Q: The target is a non-specific serine/threonine protein kinase from Bilateria.

Target sequence: HFMHRFPAHLEFYISLGVKERQGIVGPQSVAIKIIDKSQLDAVNLEKIYREVQIMKMLDHPHIIKLYQVMETKSMLYLVTEFAKNGEIFDYLASHGRLSEAEARRKFWQILSAVEYCHSRKIVHRDLKAENLLLDNNMNIKIAGIPLDFGVFF

Starting minibinder: MSEEEKELTEEEKKERRRRALLAGAEFFLENFKDDDDIKVIGDNGKVMDKEEIKKQYEELKKQ

Modelled complex:
């Protein structure tokens, strides 16, 4: 298998890198997020760089780890932790509701991550269902910048 | 185990980082030609060119 280039790089890679990226790193549980800098104005590009710097500082079991950044003139590539089971919203649409115990456990994992960020004076301004990913063990992984430019309000 | 469950040891974190860097280097080497202008932003903002990335890949594979 090989790395596939996708139309509308940002949207496609972000979705596939989160849910079902194959051939990028089969055994390695990493995703590669691709951001086309040429499609961004200067304000959004500055936001992306700032958020990348924040993500490099975060190390928590329930926050997606950013391992490495690669950059060309037109592209930014983020090597991140891969959450195999994708967005919790998509999972619930396919598999039904969580049990009370499972819901409580995931809520606790989110709170743990939020407290971690707050203790470092960092705020995730846009904690939506689409930023809540599930790893192979059904543990919450909060995504940072993998979605859209300036998603973090 | 504690109620925080399965917190990774420092050795496990080091190995995950190694594998992630290998995957990133493989992606880079497979998807960019020798004449492409690419840079990796490493520790402390150090920029690596393609030859440095190849060197990093070879060193990481040996481990």

A: All structures and binding effects here are predicted by computation, and none is measured.

Q: What do the binder substitutions F28->I and F32->H do?

A: The mutant is predicted to bind far better and becomes the template, the design that subsequent substitutions build on. Helix residue I28 keeps phenylalanine's contact with target M70 and adds Y77. Loop residue H32 still rests against target T72 and Y77, but its polar ring also hydrogen-bonds to Y77. The pose shifts, binder K13 loses its salt bridge to target D59, and neither substitution can be credited alone.

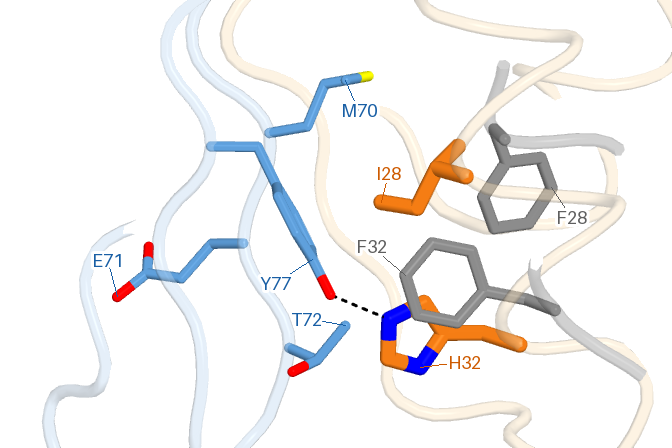
F28->I and F32->H beside target M70, T72 and Y77, with old side chains gray, new ones orange and target residues blue. Each close-up shows one of several predicted models, with close polar atoms joined by dashes; the discussion ignores those that don't recur across predictions.

Q: What about E5->N, H32->F and D37->W?

A: The modelled interaction gets weaker, so the template stays. Phenylalanine cannot hydrogen-bond to target Y77 and retains only T72 in a shifted pose. In the binder's loops, N5 loses a faint contact with target R105 and N139, while W37 remains peripheral.

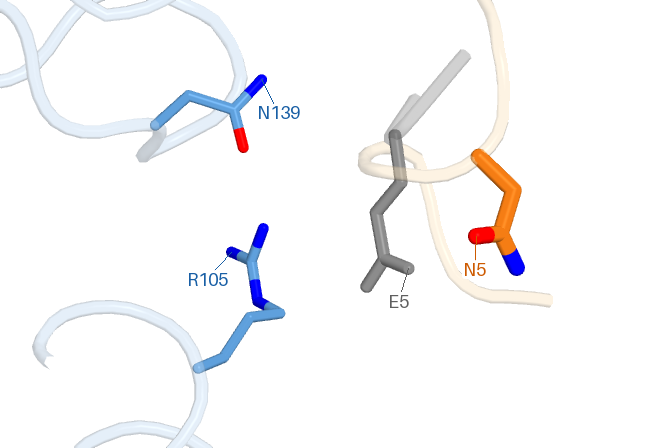
E5->N with target R105 and N139.

Q: And A20->V, G24->P and D35->P?

A: These are expected to hurt badly and are dropped. No reliable pose emerges. Binder A20 lies against target Y67, and G24 skims Q68, M70 and V79. Valine may crowd that surface, and proline probably disrupts the helix.

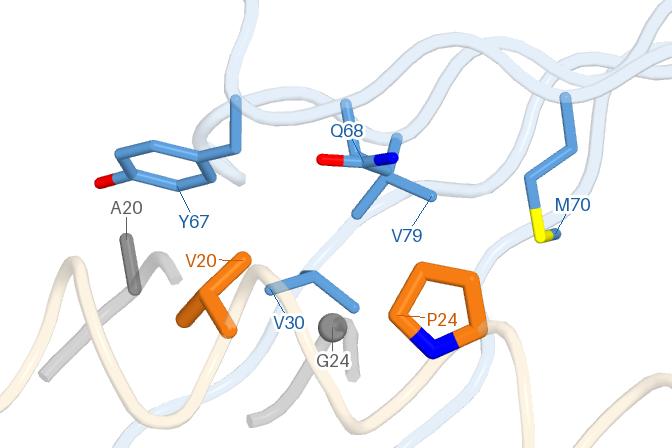
A20->V and G24->P near target Y67, Q68, M70 and V79.

Q: How do E5->I, E7->D and D35->E fare?

A: Predicted binding is about the same, and the template stands. Binder I5 settles against target P61, which D7 still only brushes. Binder E35 reaches target T72 and hydrogen-bonds to the K73 backbone, and the salt bridge to target D59 returns. These added contacts bring no clear gain.

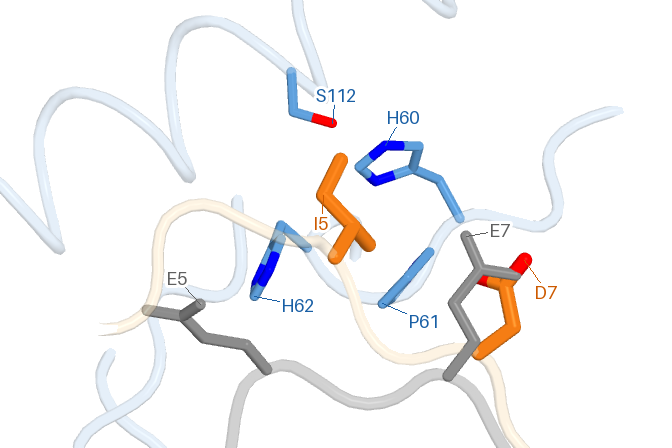
E5->I and E7->D near target P61 and H62, with the old binder laid onto the new pose.

Q: What happens with A20->F and A25->L?

A: The pair is computed to be strongly unfavorable and is discarded. The binder has no dependable pose. Both helix alanines face the target, A20 at Y67 and A25 loosely at Q68 and M70, so room may be short at either.

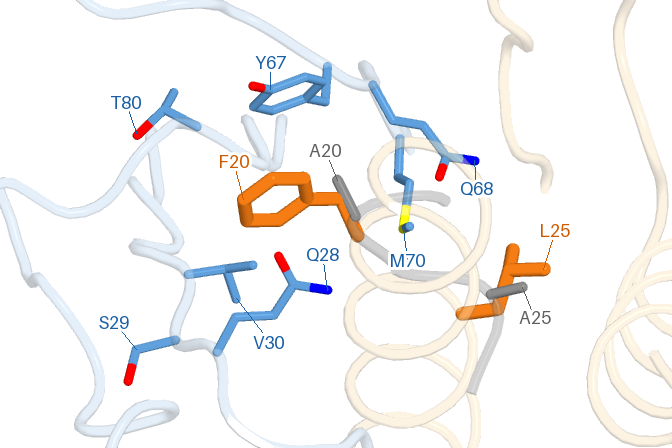
A20->F and A25->L near target Y67, Q68 and M70.

Q: What about N31->S with H32->F?

A: This mutant is predicted to bind worse and is not kept. Binder position 31 has no lasting contact either way. The pose shifts, and F32 only grazes target T72 and Y77, without the hydrogen bond, again suggesting that histidine suits this spot better.

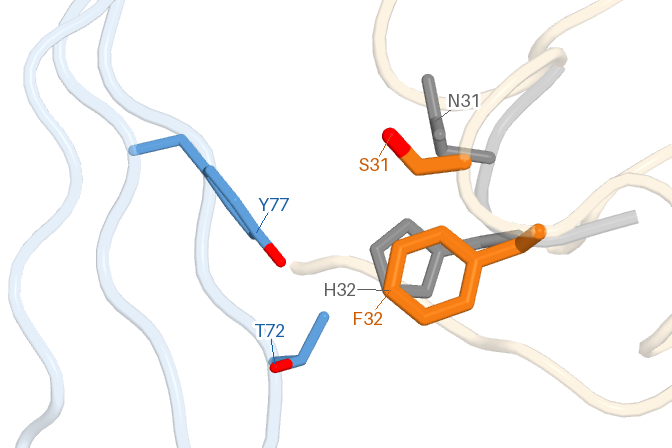
N31->S and H32->F with target T72 and Y77.

Q: And R17->F with A25->V?

A: The modelled interaction gets much weaker, leaving the template in place. No convincing pose forms. A rigid ring may fit against target Y67 less well than flexible arginine, though valine, a poor helix former near target Q68 and M70, could also be responsible.

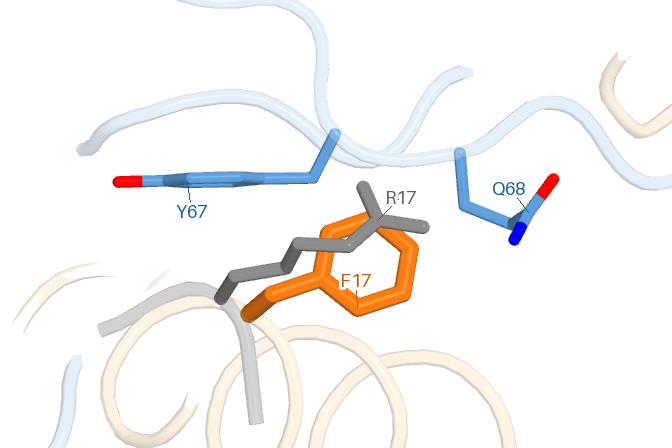
R17->F with target Y67 and Q68.

Q: What do E5->Y, A23->I and K39->R do?

A: Together they are expected to help, and this mutant becomes the template. Binder Y5 lays its ring against target P61 and H62, replacing glutamate's faint contacts. Helix residue I23 reaches the hydrophobic target residues L16 and V30, where alanine only skimmed V30 and I32. Strand residue R39 keeps its backbone hydrogen bond to target E71 and adds a salt bridge. Any of them could contribute.

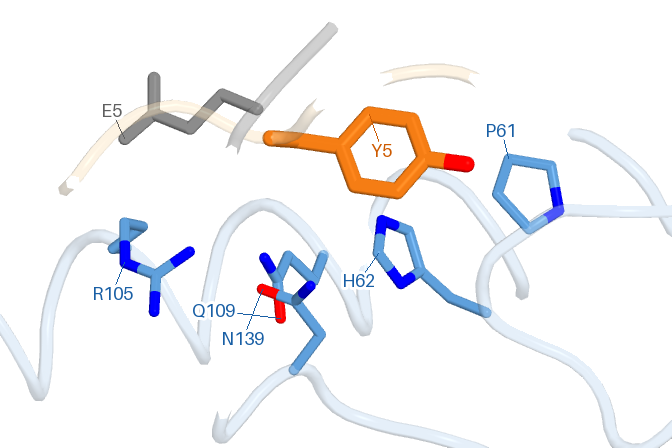
E5->Y with target P61, H62, R105 and N139.

Q: How about R17->W, F27->S and I38->N?

A: The mutant is predicted to bind far worse and is set aside. Its pose is uncertain. In the template, binder R17 engages target Y67, F27 covers I32, I34 and Y77, and I38 meets T72. Small polar replacements at 27 and 38 probably forfeit hydrophobic packing.

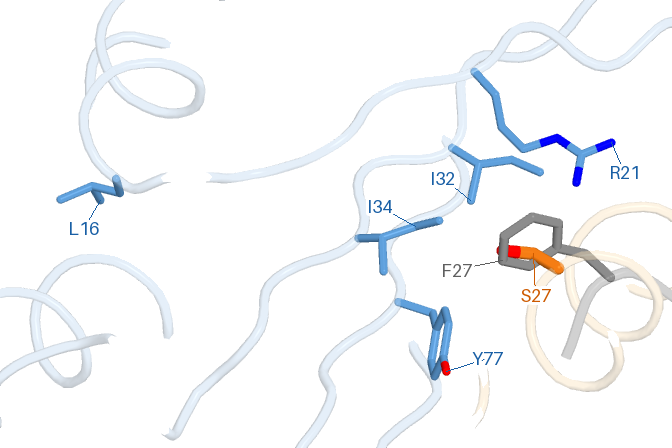
F27->S with target I32, I34 and Y77.

Q: And A25->T with V40->I?

A: The modelled interaction gets stronger, and both enter the template. Their partners are unchanged: binder T25 lightly touches target Q68 and M70, and strand residue I40 sits against them. Isoleucine's extra carbon may fill the space better, but the contacts do not settle it.

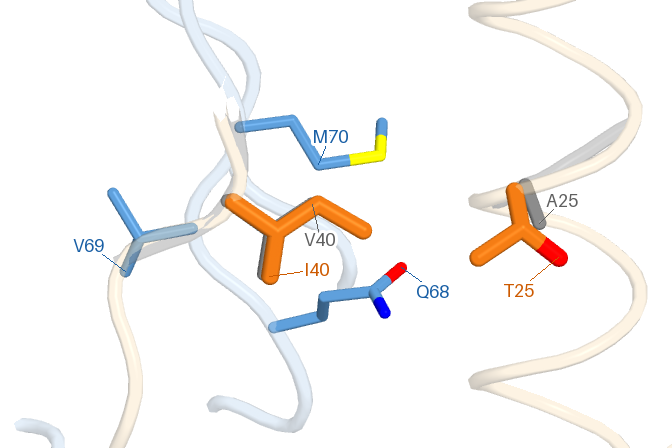
A25->T and V40->I with target Q68, V69 and M70.

Q: What comes of R17->V and I40->M?

A: They are computed to be unfavorable, so the template holds. Binder V17 still meets target Y67, and M40 still meets Q68 and M70. Binder F27 loses target Y77, but new contacts form elsewhere, leaving the cause unclear.

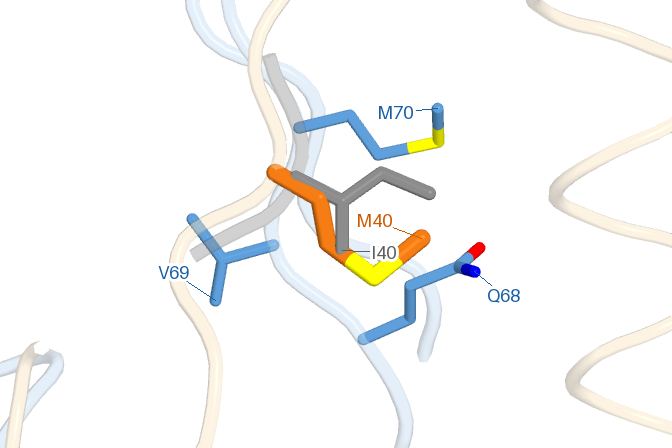
I40->M with target Q68, V69 and M70.

Q: What about R17->E, T25->W and I41->Q?

A: The set is expected to hurt greatly and is not adopted. Binder E17 largely leaves target Y67, while W25 presses against M70. Strand residue Q41 loses isoleucine's packing and its backbone hydrogen bonds to target K56 and V69, bonding to the E71 backbone in place of binder R39. The pose shifts and binder H32 loses its packing, suggesting a misaligned strand.

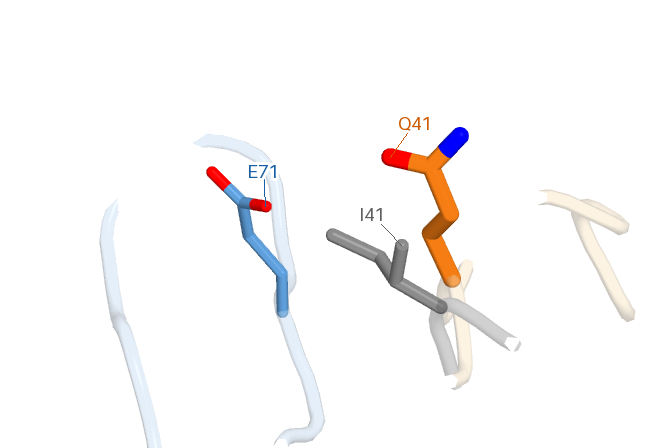
I41->Q with target E71, the old binder laid onto the new pose.

Q: And E3->A with R17->M?

A: Modelled binding hardly changes, and neither is carried forward. Binder position 3 has no stable contact, and M17 lies against target Y67 as arginine does. A long, flexible side chain seems sufficient there, even without charge.

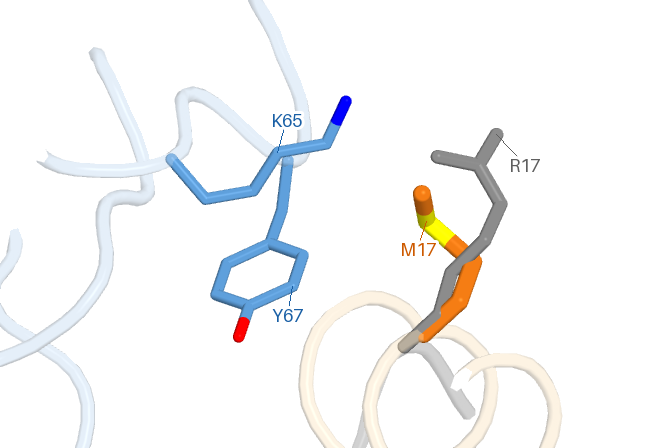
R17->M with target K65 and Y67.

Q: How do F27->W, I28->L and D49->N fare?

A: This mutant is predicted to bind better and takes over as the template. Binder W27 keeps target I32 and Y77 and extends to I14, L16 and M70. Binder L28 retains target M70 and Y77, N49 stays off the interface, and T25 gains a hydrogen bond to target Q68. Tryptophan's broader hydrophobic coverage is the likeliest explanation, though it is not tested alone.

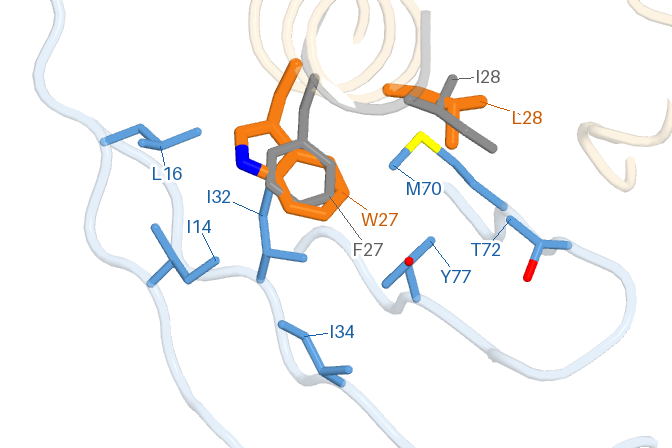
F27->W and I28->L with target I14, L16, I32, M70 and Y77.

Q: What about K13->Y, I23->H and R39->D?

A: They are computed to be highly unfavorable and are left out. No trustworthy pose remains. Tyrosine cannot keep the salt bridge to target D59, histidine brings polarity to target L16, V18 and V30, and aspartate puts negative charge near target E71. Each is a plausible cause.

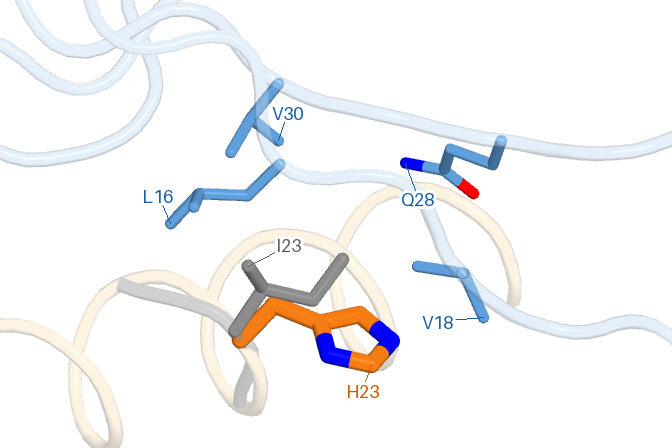
I23->H near target L16, V18 and V30, with the mutant laid onto the earlier design's pose.

Q: And M1->P with G42->L?

A: The predicted effect is neutral, so the template is unchanged. Binder P1 gains a contact with target W108, without evident benefit. Strand residue L42 only brushes target K56, much as glycine does.

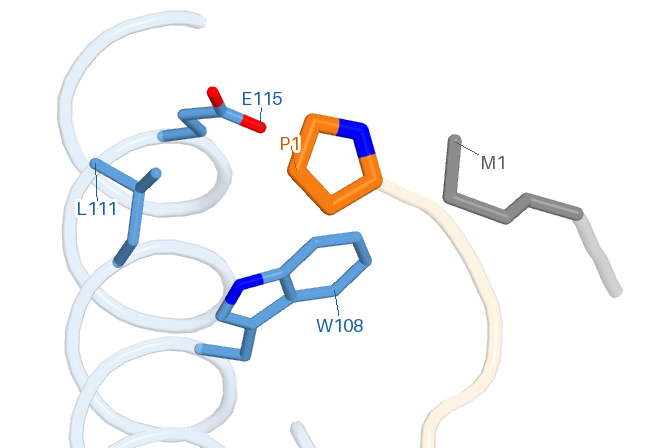
M1->P near target W108, with the old binder laid onto the new pose.

Q: What do K6->A and E7->N do?

A: The mutant is expected to bind about equally well and is not retained. Neither loop position holds onto the target before or after. Binder Y5, I23 and W27 each lose some packing, at no apparent cost.

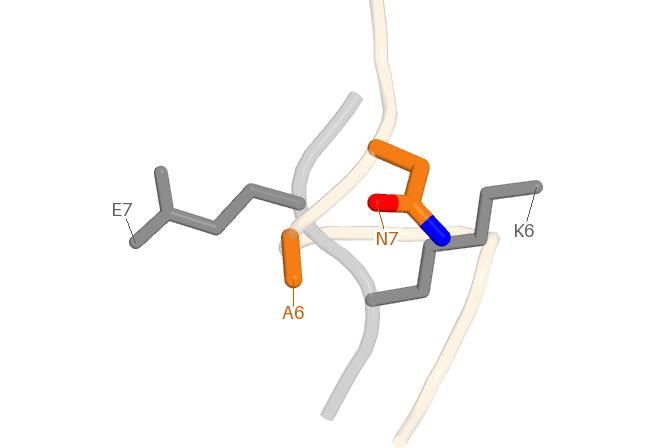
K6->A and E7->N, with no target residue close enough to draw.

Q: How about K6->A, L21->Q and D37->E?

A: The modelled interaction stays level, and so the template remains. Helix residue Q21 trades leucine's packing on target Y67 for a hydrogen bond to its backbone, while still contacting Q68, perhaps an even exchange. Binder A6 and E37 make little or no contact.

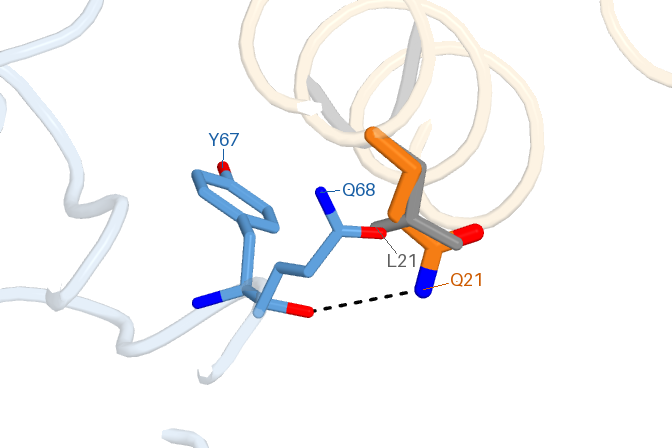
L21->Q with target Y67 and Q68.

Q: And I23->A with H32->E?

A: Predicted binding is far worse, and the pair is rejected. Binder A23 keeps target V30 but loses L16 and V18. The pose shifts, and binder W27 leaves target L16 and M70. Binder E32 preserves histidine's contacts, including the hydrogen bond to target Y77, so lost hydrophobic packing looks the likelier cause, although the added charge could matter.

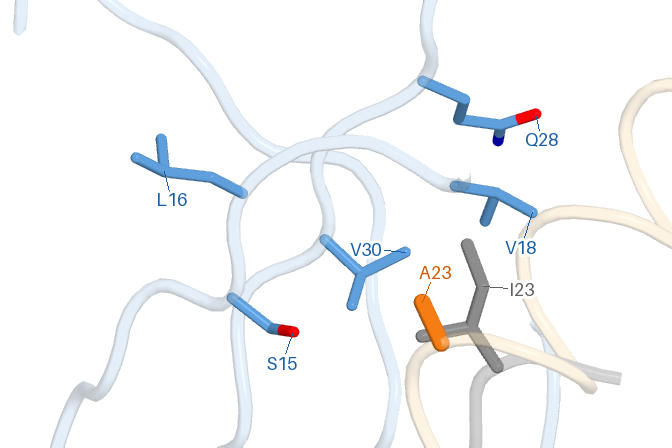
I23->A with target L16, V18 and V30.

Q: Which design is best overall?

A: It is the template carrying E5->Y, A23->I, A25->T, F27->W, F28->L, F32->H, K39->R, V40->I and D49->N. It is predicted to bind far better than the start, with a confidently modelled interface.

Final sequence: MSEEYKELTEEEKKERRRRALLIGTEWLLENHKDDDDIRIIGDNGKVMNKEEIKKQYEELKKQ

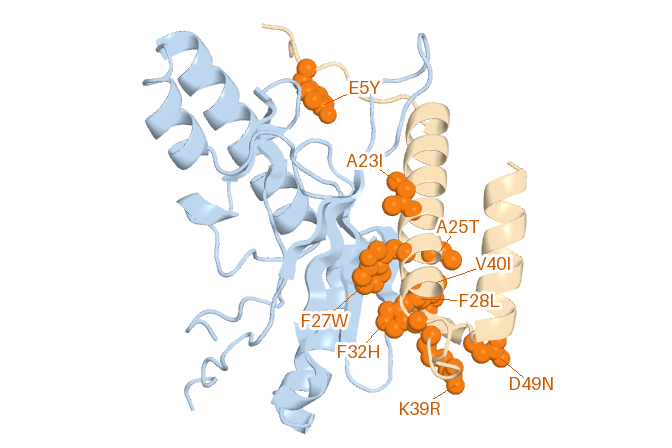
The final complex, with the target pale blue, the binder pale orange and side chains that differ from the start as orange spheres.

Q: What does this target want from a binder?

A: The predictions favor a hydrophobic helix face, with binder I23, W27 and L28 covering target I14, L16, V18, V30, I32, M70 and Y77. Beside it, they favor histidine at binder position 32, hydrogen-bonding to target Y77. The binder's R39, I40 and I41 form a strand that pairs with the target backbone at V69 and E71, with hydrophobic, branched side chains at 40 and 41.

Around this core, the favored design has a small A20 and a long, flexible residue 17 against target Y67. Binder T25 hydrogen-bonds to target Q68, K13 pairs with target D59, and Y5 rests on target P61 and H62.

Mutants predicted to do worse suggest avoiding larger residues at binder position 20, proline at 24, purely hydrophobic or bulky replacements at 25, and aromatics at 17. They also argue against phenylalanine at 32, aspartate at 39, and smaller or polar replacements at 23, 27 and 41. These cautions are inferences, since every mutant combines substitutions.